# Designing a nanobody against a tRNA methyltransferase

An arginine projects from a helix of our target, offering a binder both a positive charge and a long side chain to lean on. Nearby lie several leucines and the edge of an isoleucine-rich beta strand. The protein is tRNA (cytidine(34)-2'-O)-methyltransferase from Alphaproteobacteria, and the binder is a nanobody of 114 residues.

Target sequence: MTMNPTFEIVLFQPEIPPNTGNIIRLCANTGSRLHLIKPLGFDLSNKSLRRAGLDYKKNVEIIIHNNLKSFFEKNSQQNIYMFTKFGNTSYEKVNYKHGDFLLFGSESKGYTDEVFKIMKNRIKIFIPMLPNSRSINLANSVSICLFEAWRQNSFDYFKIMK

Starting nanobody: QVQLVESGGGLVQAGGSLRLSCAASGSIDNIDSMGWYRQAPGKQRELVAAILGFGGIAYADSVKGRFTLSRDNAKNTVYLQMNSLKPEDTAVYYCNVVEDDDYWGQGTQVTVSS

Predicted complex (target, then binder):
């Protein structure tokens, strides 16, 4: 069964296999496509993801990009929202549409200066937190933003029947 | 010990199609991935497409929409259907199977002429 992606989830240089594993499961359960921007802190084809306890049966389409510039050149005409604690728009105030791209930074370093240059004119979203809070785990951040976007779209999804 | 047999490479004009095949044999219990990598002259080996043990299919962005990876589990064989070939697809294509260890084919040349 093939579906149009509900949303496009983009991870910039992810480092921690359990986080990516949870996000892969999230994408499978929501009909979202996953984009990974190299370098990765783990090998997709090895035991790291199996040791993370990833256990699901749906195929998830995963697109591997050599760098953010290559990703952006191919997707620059799309709505791309950049999650960062430095954003000035709360995640729930964005008007999300099916197929929108949600970009998240690496667990330990967030984004490089080059990423901020490339994404200069893109909306930067944040998740509200109490003052002096530590950053929210990557997989949790993706879940929060993805489900708000999906809620705004009535949890709709589409099958390609043939 | 896993043995890989690759086939399907060759010379083709731009816009054409090729289908690569890789059959895995030997002691195969749990496959973490099966797929294809490629290496063009002067470049690093890169992922083309792989079926992952947790059920994902990964594609390089450069081939998405043109290449299709499929698997025959009964034969432990993976196929790469390559459509709309471009000169930049010219490379040696390597089958890769990951179990406990990495296994690599000897490579098959794909040449796309303009």

All structures and outcomes here are computed, and none has been checked by experiment. Numbering runs sequentially along each chain rather than following an antibody scheme.

In the starting model, that arginine, Arg50, forms a salt bridge with Asp32 in the nanobody's first binding loop, CDR1. In CDR2, Ile57 and Tyr59 make backbone hydrogen bonds to the target strand at Val60, Ile62 and Ile64. Framework Asp61 pairs with target Lys74, and CDR3 reaches target Ser45 and Lys47. Each variant makes changes to the template, meaning the best nanobody so far.

1. What happens with D32A, A58M and Y59E? Asp32 holds target Arg50, Ala58 grazes target Ile62, and Tyr59 pairs with the strand. Prediction: The calculation disfavors the set, and the template stays. No reliable pose emerges, so there are no new contacts to read. Losing the salt bridge is one plausible cost.

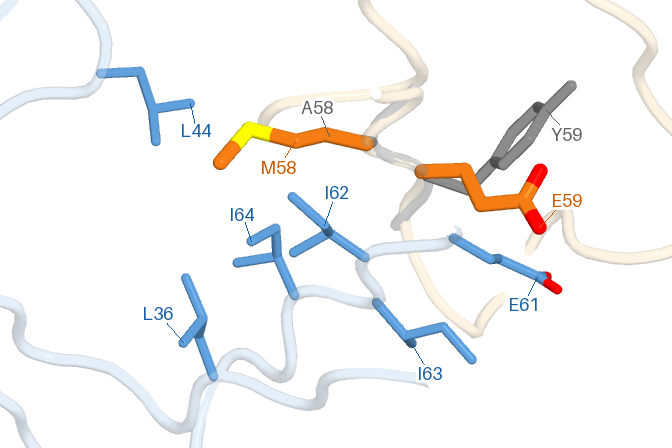
Y59E and A58M near target Leu44 and Glu61 through Ile64, with old side chains gray, new ones orange and target residues blue. Dashes in these pictures mark polar contacts in a single prediction; only those that persist from model to model count as bonds in the text.

2. What do G56A and I57F do in CDR2? Gly56 only brushes target Val60, while Ile57 bonds through its backbone to Val60 and Ile62. Prediction: The modelled interaction gets stronger, and this becomes the template. Ala56 rests against target Ile62, a contact that binder Phe54 gives up, and Phe57 keeps the backbone bonds. The added methyl may fill a small hydrophobic gap, though either change could be responsible.

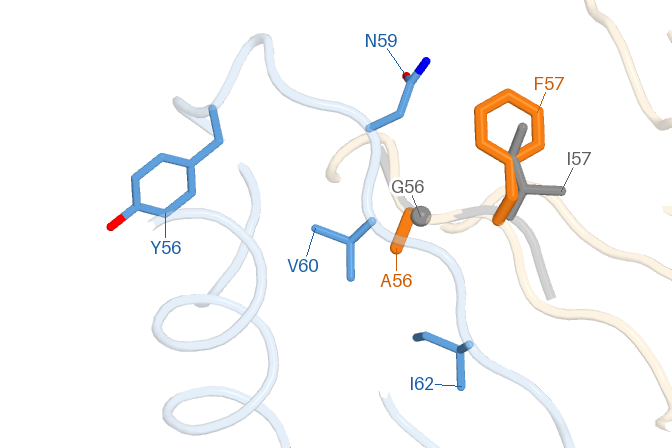
I57F and G56A beside target Tyr56, Asn59, Val60 and Ile62.

3. How do D32E, G53N and G55T fare? Asp32 touches target Ser45 and Lys47 besides pairing with Arg50. Binder Gly53 has no steady partner, and Gly55 skims target Asn59. Prediction: The changes are expected to be harmless but bring no gain, and are not kept. Glu32 retains the salt bridge, Asn53 meets target Gly53, and Thr55 contacts target Tyr56 and Lys58 while bonding to the Val60 backbone. Binder Phe54 loses target Ile24 and Leu49, which may offset these additions.

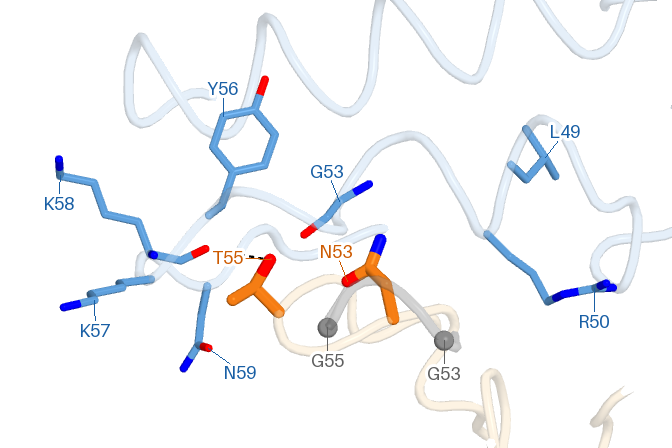
G55T and G53N with target Arg50, Gly53, Tyr56 and Lys58.

4. What follows from I31E, A58V and D100V? Ile31 has no lasting contact, Ala58 lightly touches target Leu44, Ile62 and Ile64, and Asp100 in CDR3 pairs with target Lys47. Prediction: Modelled binding is about the same, so the template stands. Val58 nestles against the two isoleucines, but Val100 finds no partner. Glu31 takes over the Arg50 salt bridge from binder Asp32, which suggests a trade of contacts with little net benefit.

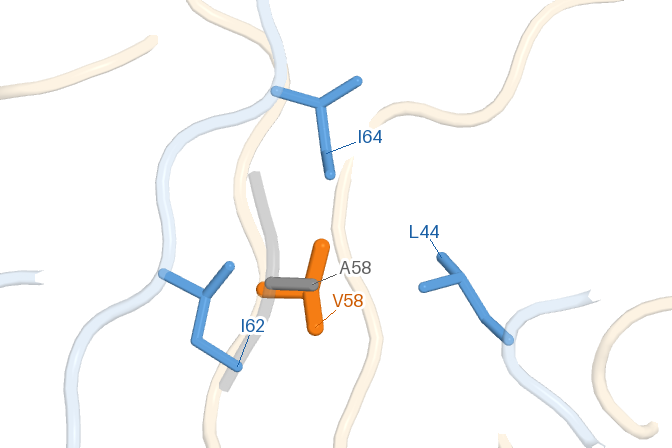
A58V facing target Leu44, Ile62 and Ile64.

5. What if D32E and G55T come with A58I? As before, Asp32 pairs with target Arg50, Gly55 skims target Asn59, and Ala58 scarcely reaches its hydrophobic neighbors. Prediction: This combination is predicted to improve binding, and all three changes carry forward. Ile58 spans target Leu44, Ile62 and Ile64, while Glu32 lies along Arg50 and keeps the salt bridge. Thr55 bonds to the backbones of target Gly53 and Val60. Variant 3 shared two of these changes, so filling the greasy patch with isoleucine is a likely contributor, although that variant also carried G53N.

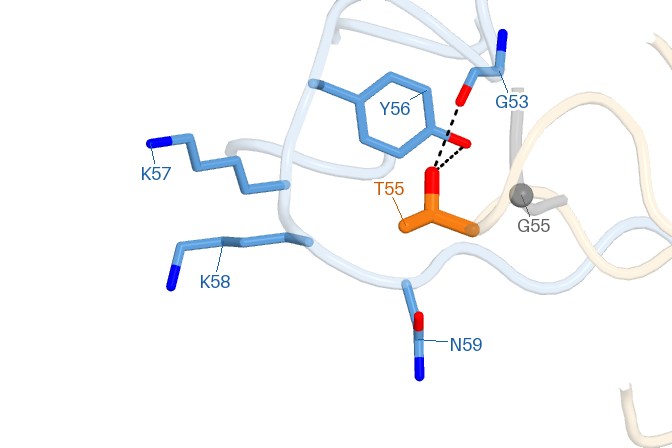
G55T beside target Gly53 and the loop from Tyr56 to Asn59.

6. Where do E32S, A56F and Y59V lead? Glu32 pairs with target Arg50, Ala56 sits loosely near target Ile24, Gly53, Val60 and Ile62, and Tyr59 bonds to the strand. Prediction: The modelled interaction gets weaker, and the variant is dropped. Phe56 makes broad contact, including target Ile24, Ala52 and Tyr56, and Val59 preserves the strand pairing. Ser32 offers Arg50 a hydrogen bond but no charge, a loss that the extra packing may not repay.

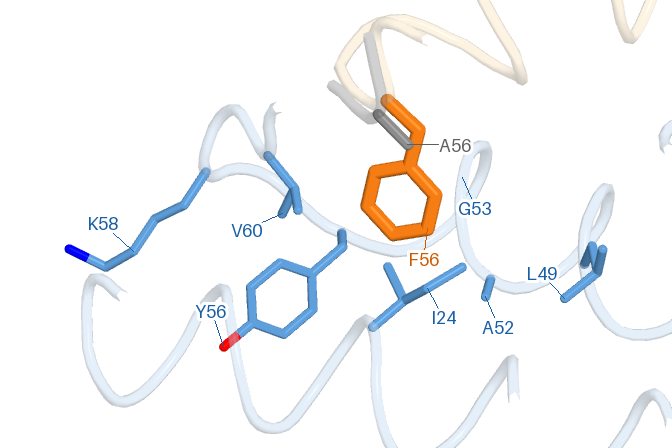
A56F among target Ile24, Ala52, Gly53, Tyr56 and Val60.

7. How does the complex respond to E32D, G53A and F54W? Glu32 holds target Arg50, binder Gly53 grazes the helix, and Phe54 leans on target Leu54. Prediction: The trio is predicted to be harmful and is set aside. Asp32 keeps the salt bridge and Ala53 touches target Gly53 and Leu54, but Trp54 only brushes target Asn59. The shorter acid or the displaced ring could be at fault; the contacts do not settle it.

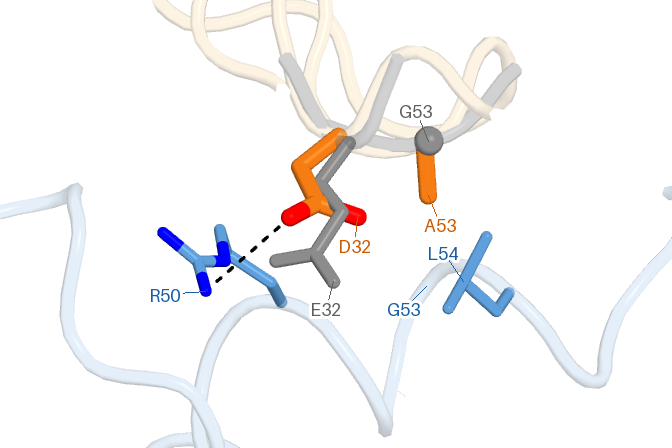
E32D and G53A with target Arg50, Gly53 and Leu54.

8. What comes of L52F, G53F and I58V? Leu52 rests on target Leu49 and Arg50, binder Gly53 lies close to the same helix, and Ile58 covers the hydrophobic patch. Prediction: These changes are predicted to destabilize the complex greatly, and the template is retained. Phe53 now occupies Leu49 and Arg50, Phe52 shifts to target Leu44, and both Val58 and binder Leu47 lose Leu44. Two adjacent new rings may be more than this space accepts.

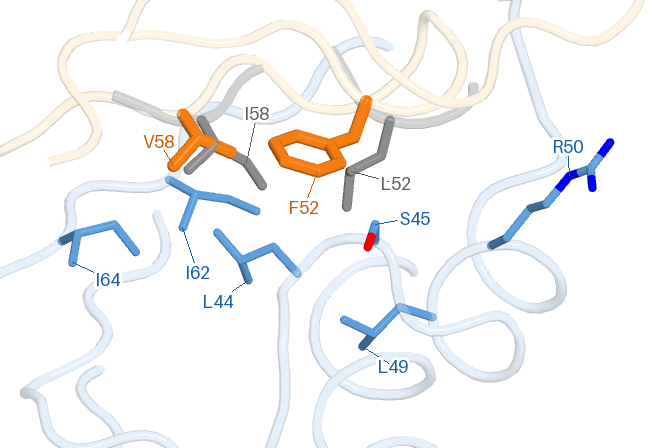
I58V and L52F near target Leu44, Leu49, Arg50, Ile62 and Ile64.

9. What about G53N with V98I and E99I in CDR3? Binder Gly53 just reaches the helix, Val98 touches target Arg50, and Glu99 has no steady contact. Prediction: The calculation favors this variant, making it the template. Asn53 hydrogen-bonds to the Arg50 backbone and meets target Leu54. Ile98 reaches target Ser45 as well as Arg50, which Ile99 grazes. The new bond and wider packing may both help, though G53N brought no net gain in variant 3, where that bond was absent.

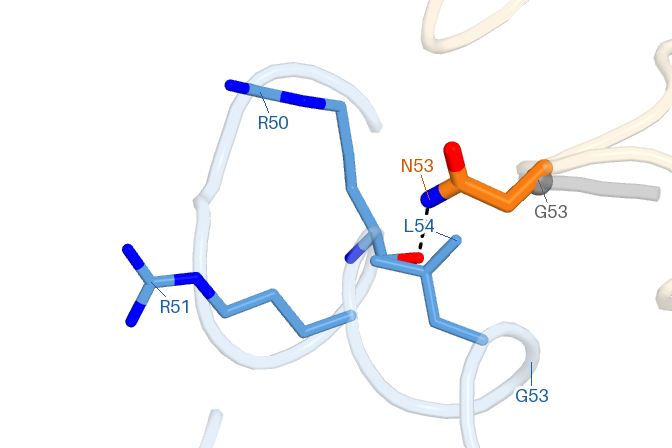
G53N against target Arg50, Arg51, Gly53 and Leu54.

10. What is the effect of L52W, I58V and Y59M? Leu52 contacts target Leu49, while Ile58 and Tyr59 engage target Ile62 and Ile64 by side chain and backbone respectively. Prediction: The computed interaction hardly moves, and the template stays. Trp52 spreads across target Leu44, Leu49, Arg50 and Ile62, and Val58 and Met59 preserve the strand contacts. Binder Glu32 gains a salt bridge to target Arg51, but Thr55 loses its bond to target Gly53, so gains and losses may cancel.

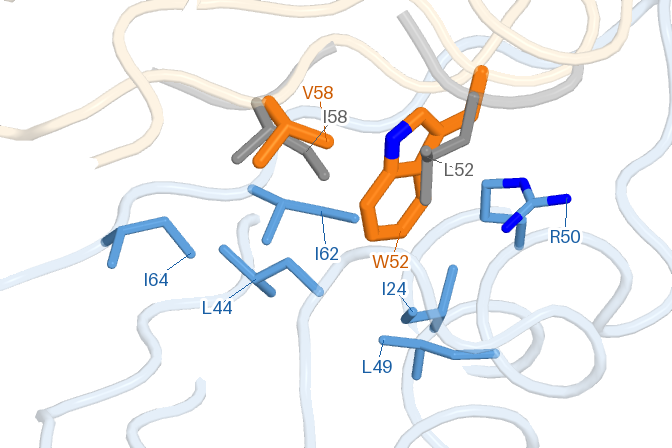
L52W and I58V with target Leu44, Leu49, Arg50, Ile62 and Ile64.

11. What happens when E32Q and N53E move a negative charge from CDR1 to CDR2? Glu32 pairs with the side chain of target Arg50, and Asn53 bonds to its backbone. Prediction: The modelled interaction gets much weaker, and neither change is kept. Gln32 barely reaches Arg50, and Glu53 only skims target Leu54. Glutamine has no charge and a glutamate side chain cannot donate a hydrogen bond to a backbone carbonyl, which probably explains why both links disappear.

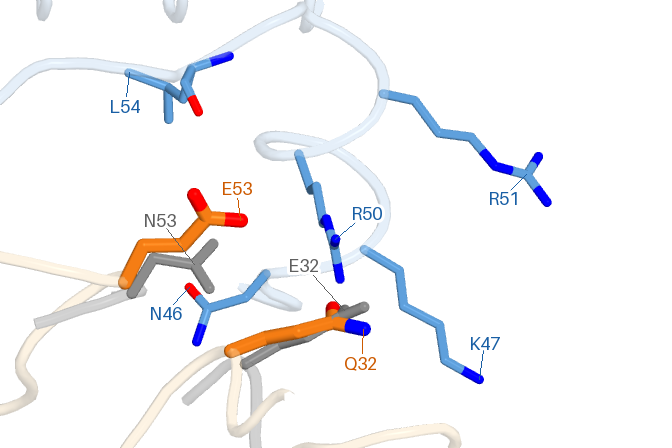
N53E and E32Q around target Lys47, Arg50, Arg51 and Leu54.

12. How do E32Q, T55I and A56L play out? Glu32 holds target Arg50, Thr55 bonds to target Gly53 and Val60, and Ala56 lightly touches the strand. Prediction: The set is strongly disfavored by the calculation and is discarded. Without a trustworthy pose, any reason is tentative, but the changes remove a charge and a hydroxyl while adding bulk close to the target.

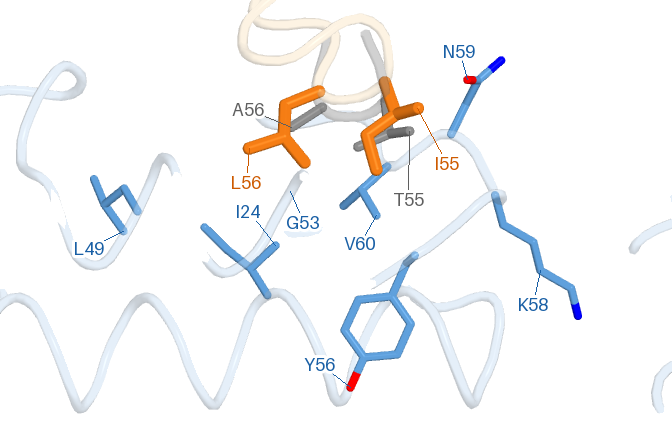
T55I and A56L near target Ile24, Gly53, Tyr56 and Val60.

13. What do L52M, F54G and D102T bring? Leu52 touches target Leu49, Phe54 by now only brushes target Asn59, and Asp102 in CDR3 has no steady partner. Prediction: Together they are predicted to stabilize the complex, and they enter the template. Met52 lies against both Leu49 and target Arg50, Gly54 still brushes Asn59, and Thr102 grazes target Ser45. Flexible methionine may suit the helix, and the ring appears dispensable. Several contacts vanish elsewhere, however, so the explanation is incomplete.

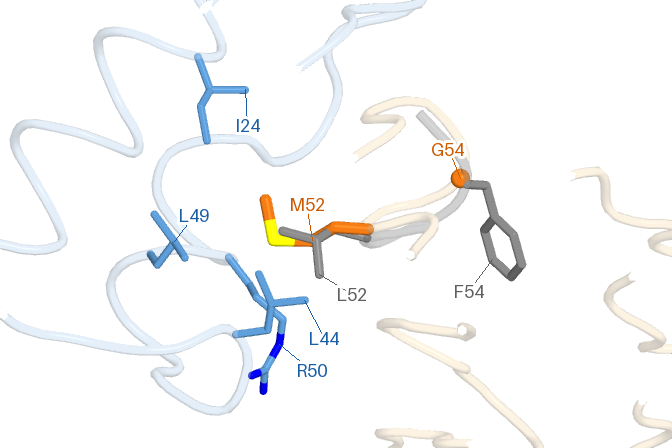
L52M and F54G with target Ile24, Leu44, Leu49 and Arg50.

14. Where do I28V, S33V and F57L take the design? In CDR1, Ile28 has no lasting contact and Ser33 just reaches target Leu44. Phe57 touches target Asn59 and pairs with the strand. Prediction: The changes are predicted to be helpful and are carried forward. Val33 settles against Leu44, Leu57 keeps the backbone bonds, and Val28 remains without a partner. A nonpolar neighbor for Leu44 is the most visible candidate for the gain.

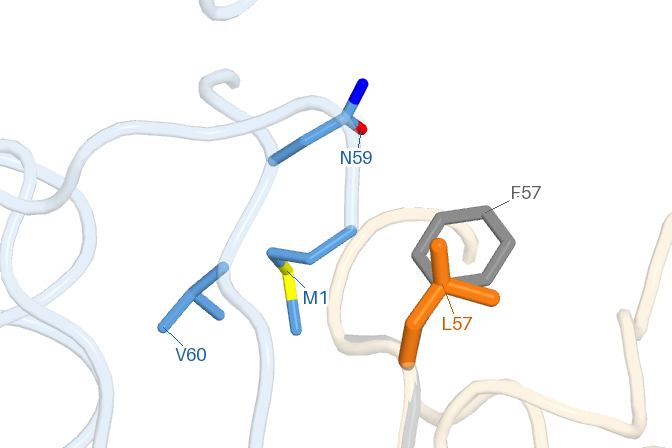
F57L beside target Met1, Asn59 and Val60.

15. What results from E32D, T55S and I98K? Glu32 pairs with target Arg50, Thr55 rests on target Tyr56 and Lys58, and Ile98 covers target Leu44 and Ser45. Prediction: This variant is predicted to impair binding severely, leaving the template in place. Asp32 keeps the salt bridge, and Ser55 loses Lys58 but bonds to the backbone of target Asp55. Lys98 leaves Leu44 and puts a positive charge near Arg50, making repulsion a likely contributor.

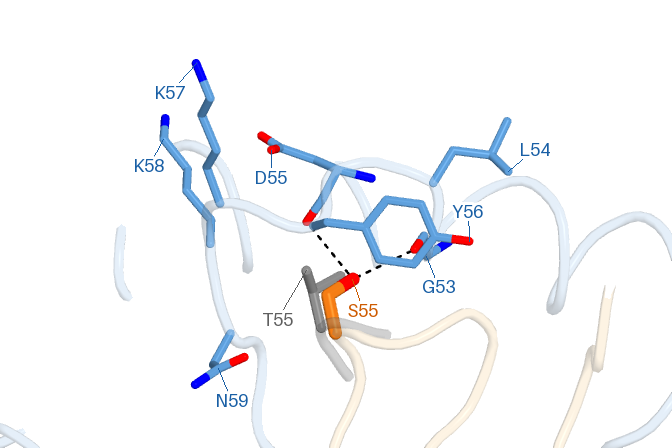
T55S along the target segment from Gly53 to Asn59.

16. How do A56S, L57R and Y59P fare along the strand? Ala56 makes only glancing contacts, while Leu57 and Tyr59 bond to the backbone of target Val60, Ile62 and Ile64. Prediction: The calculation heavily disfavors them, and they are dropped. No dependable pose is found. Proline lacks the amide hydrogen used in strand pairing, so it is a natural suspect, though it is not tested alone.

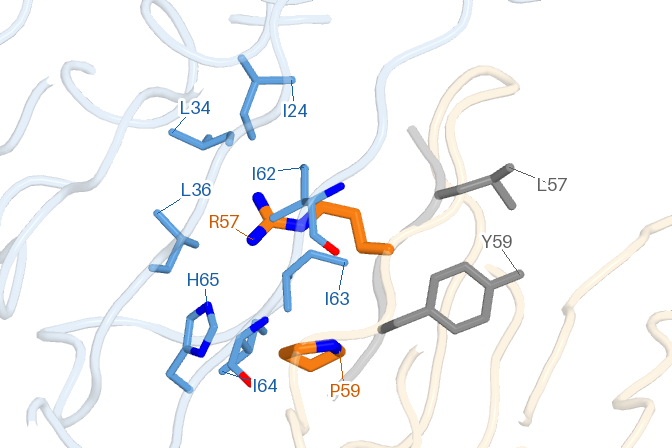
L57R and Y59P, laid onto the template's pose, near target Ile24 and Ile62 through His65.

17. What do V33W, N53Y and L57M do? Val33 touches target Leu44, Asn53 engages target Arg50 and Leu54, and Leu57 pairs with the strand. Prediction: The modelled interaction becomes far weaker, so the template holds. Trp33 reaches target Leu44, Ser45 and Arg50, and Met57 keeps the pairing, but Tyr53 has no steady contact. Binder Ile58 and Ile98 both lose Leu44, suggesting that the large rings disturb the surrounding fit.

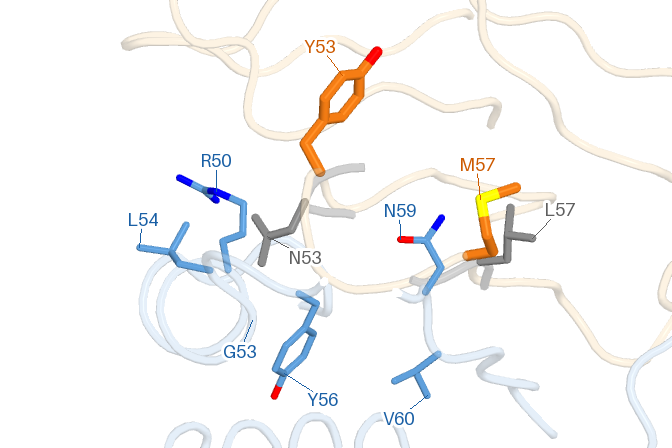
L57M and N53Y with target Arg50, Leu54, Asn59 and Val60.

The best design overall is variant 14, which accumulates the changes of variants 2, 5, 9, 13 and 14. The calculation places it far above the starting nanobody and models its interface with confidence.

Final sequence: QVQLVESGGGLVQAGGSLRLSCAASGSVDNIEVMGWYRQAPGKQRELVAAIMNGTALIYADSVKGRFTLSRDNAKNTVYLQMNSLKPEDTAVYYCNVIIDDTYWGQGTQVTVSS

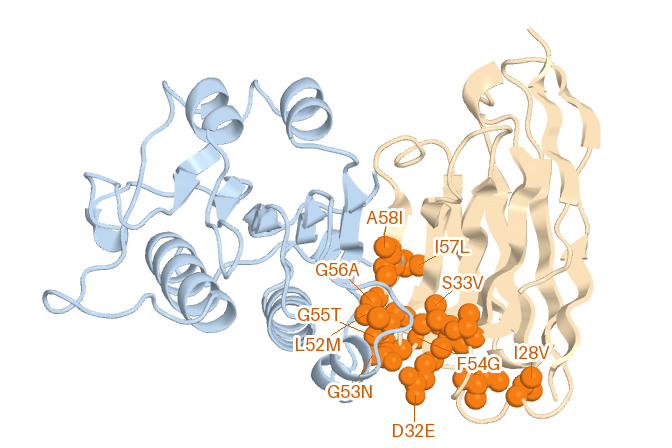
The whole final complex, with the target pale blue, the binder pale orange and side chains that differ from the start as orange spheres.

What does this target want from a binder? The predictions favor backbone pairing with its strand, running from binder positions 55, 57, 59 and 61 to target Val60, Ile62 and Ile64. Side chains at 57 and 59 have some freedom, provided the backbone can still pair. Alongside, framework Asp61 and Lys64 form salt bridges with target Lys74 and Glu61.

Around target Arg50, the predictions favor glutamate at binder position 32 for the charge, asparagine at 53 for the backbone, and methionine at 52 for packing. They also favor branched hydrophobic residues at 33, 47, 58 and 98 around target Leu44, with threonine at 55 and a small alanine at 56.

The features to avoid are inferred from combined changes: an uncharged residue at binder position 32, an aromatic ring or acid at 53, bulk at 56, proline at 59, and a positive charge at 98. Larger side chains often touch more of this target without improving predicted binding.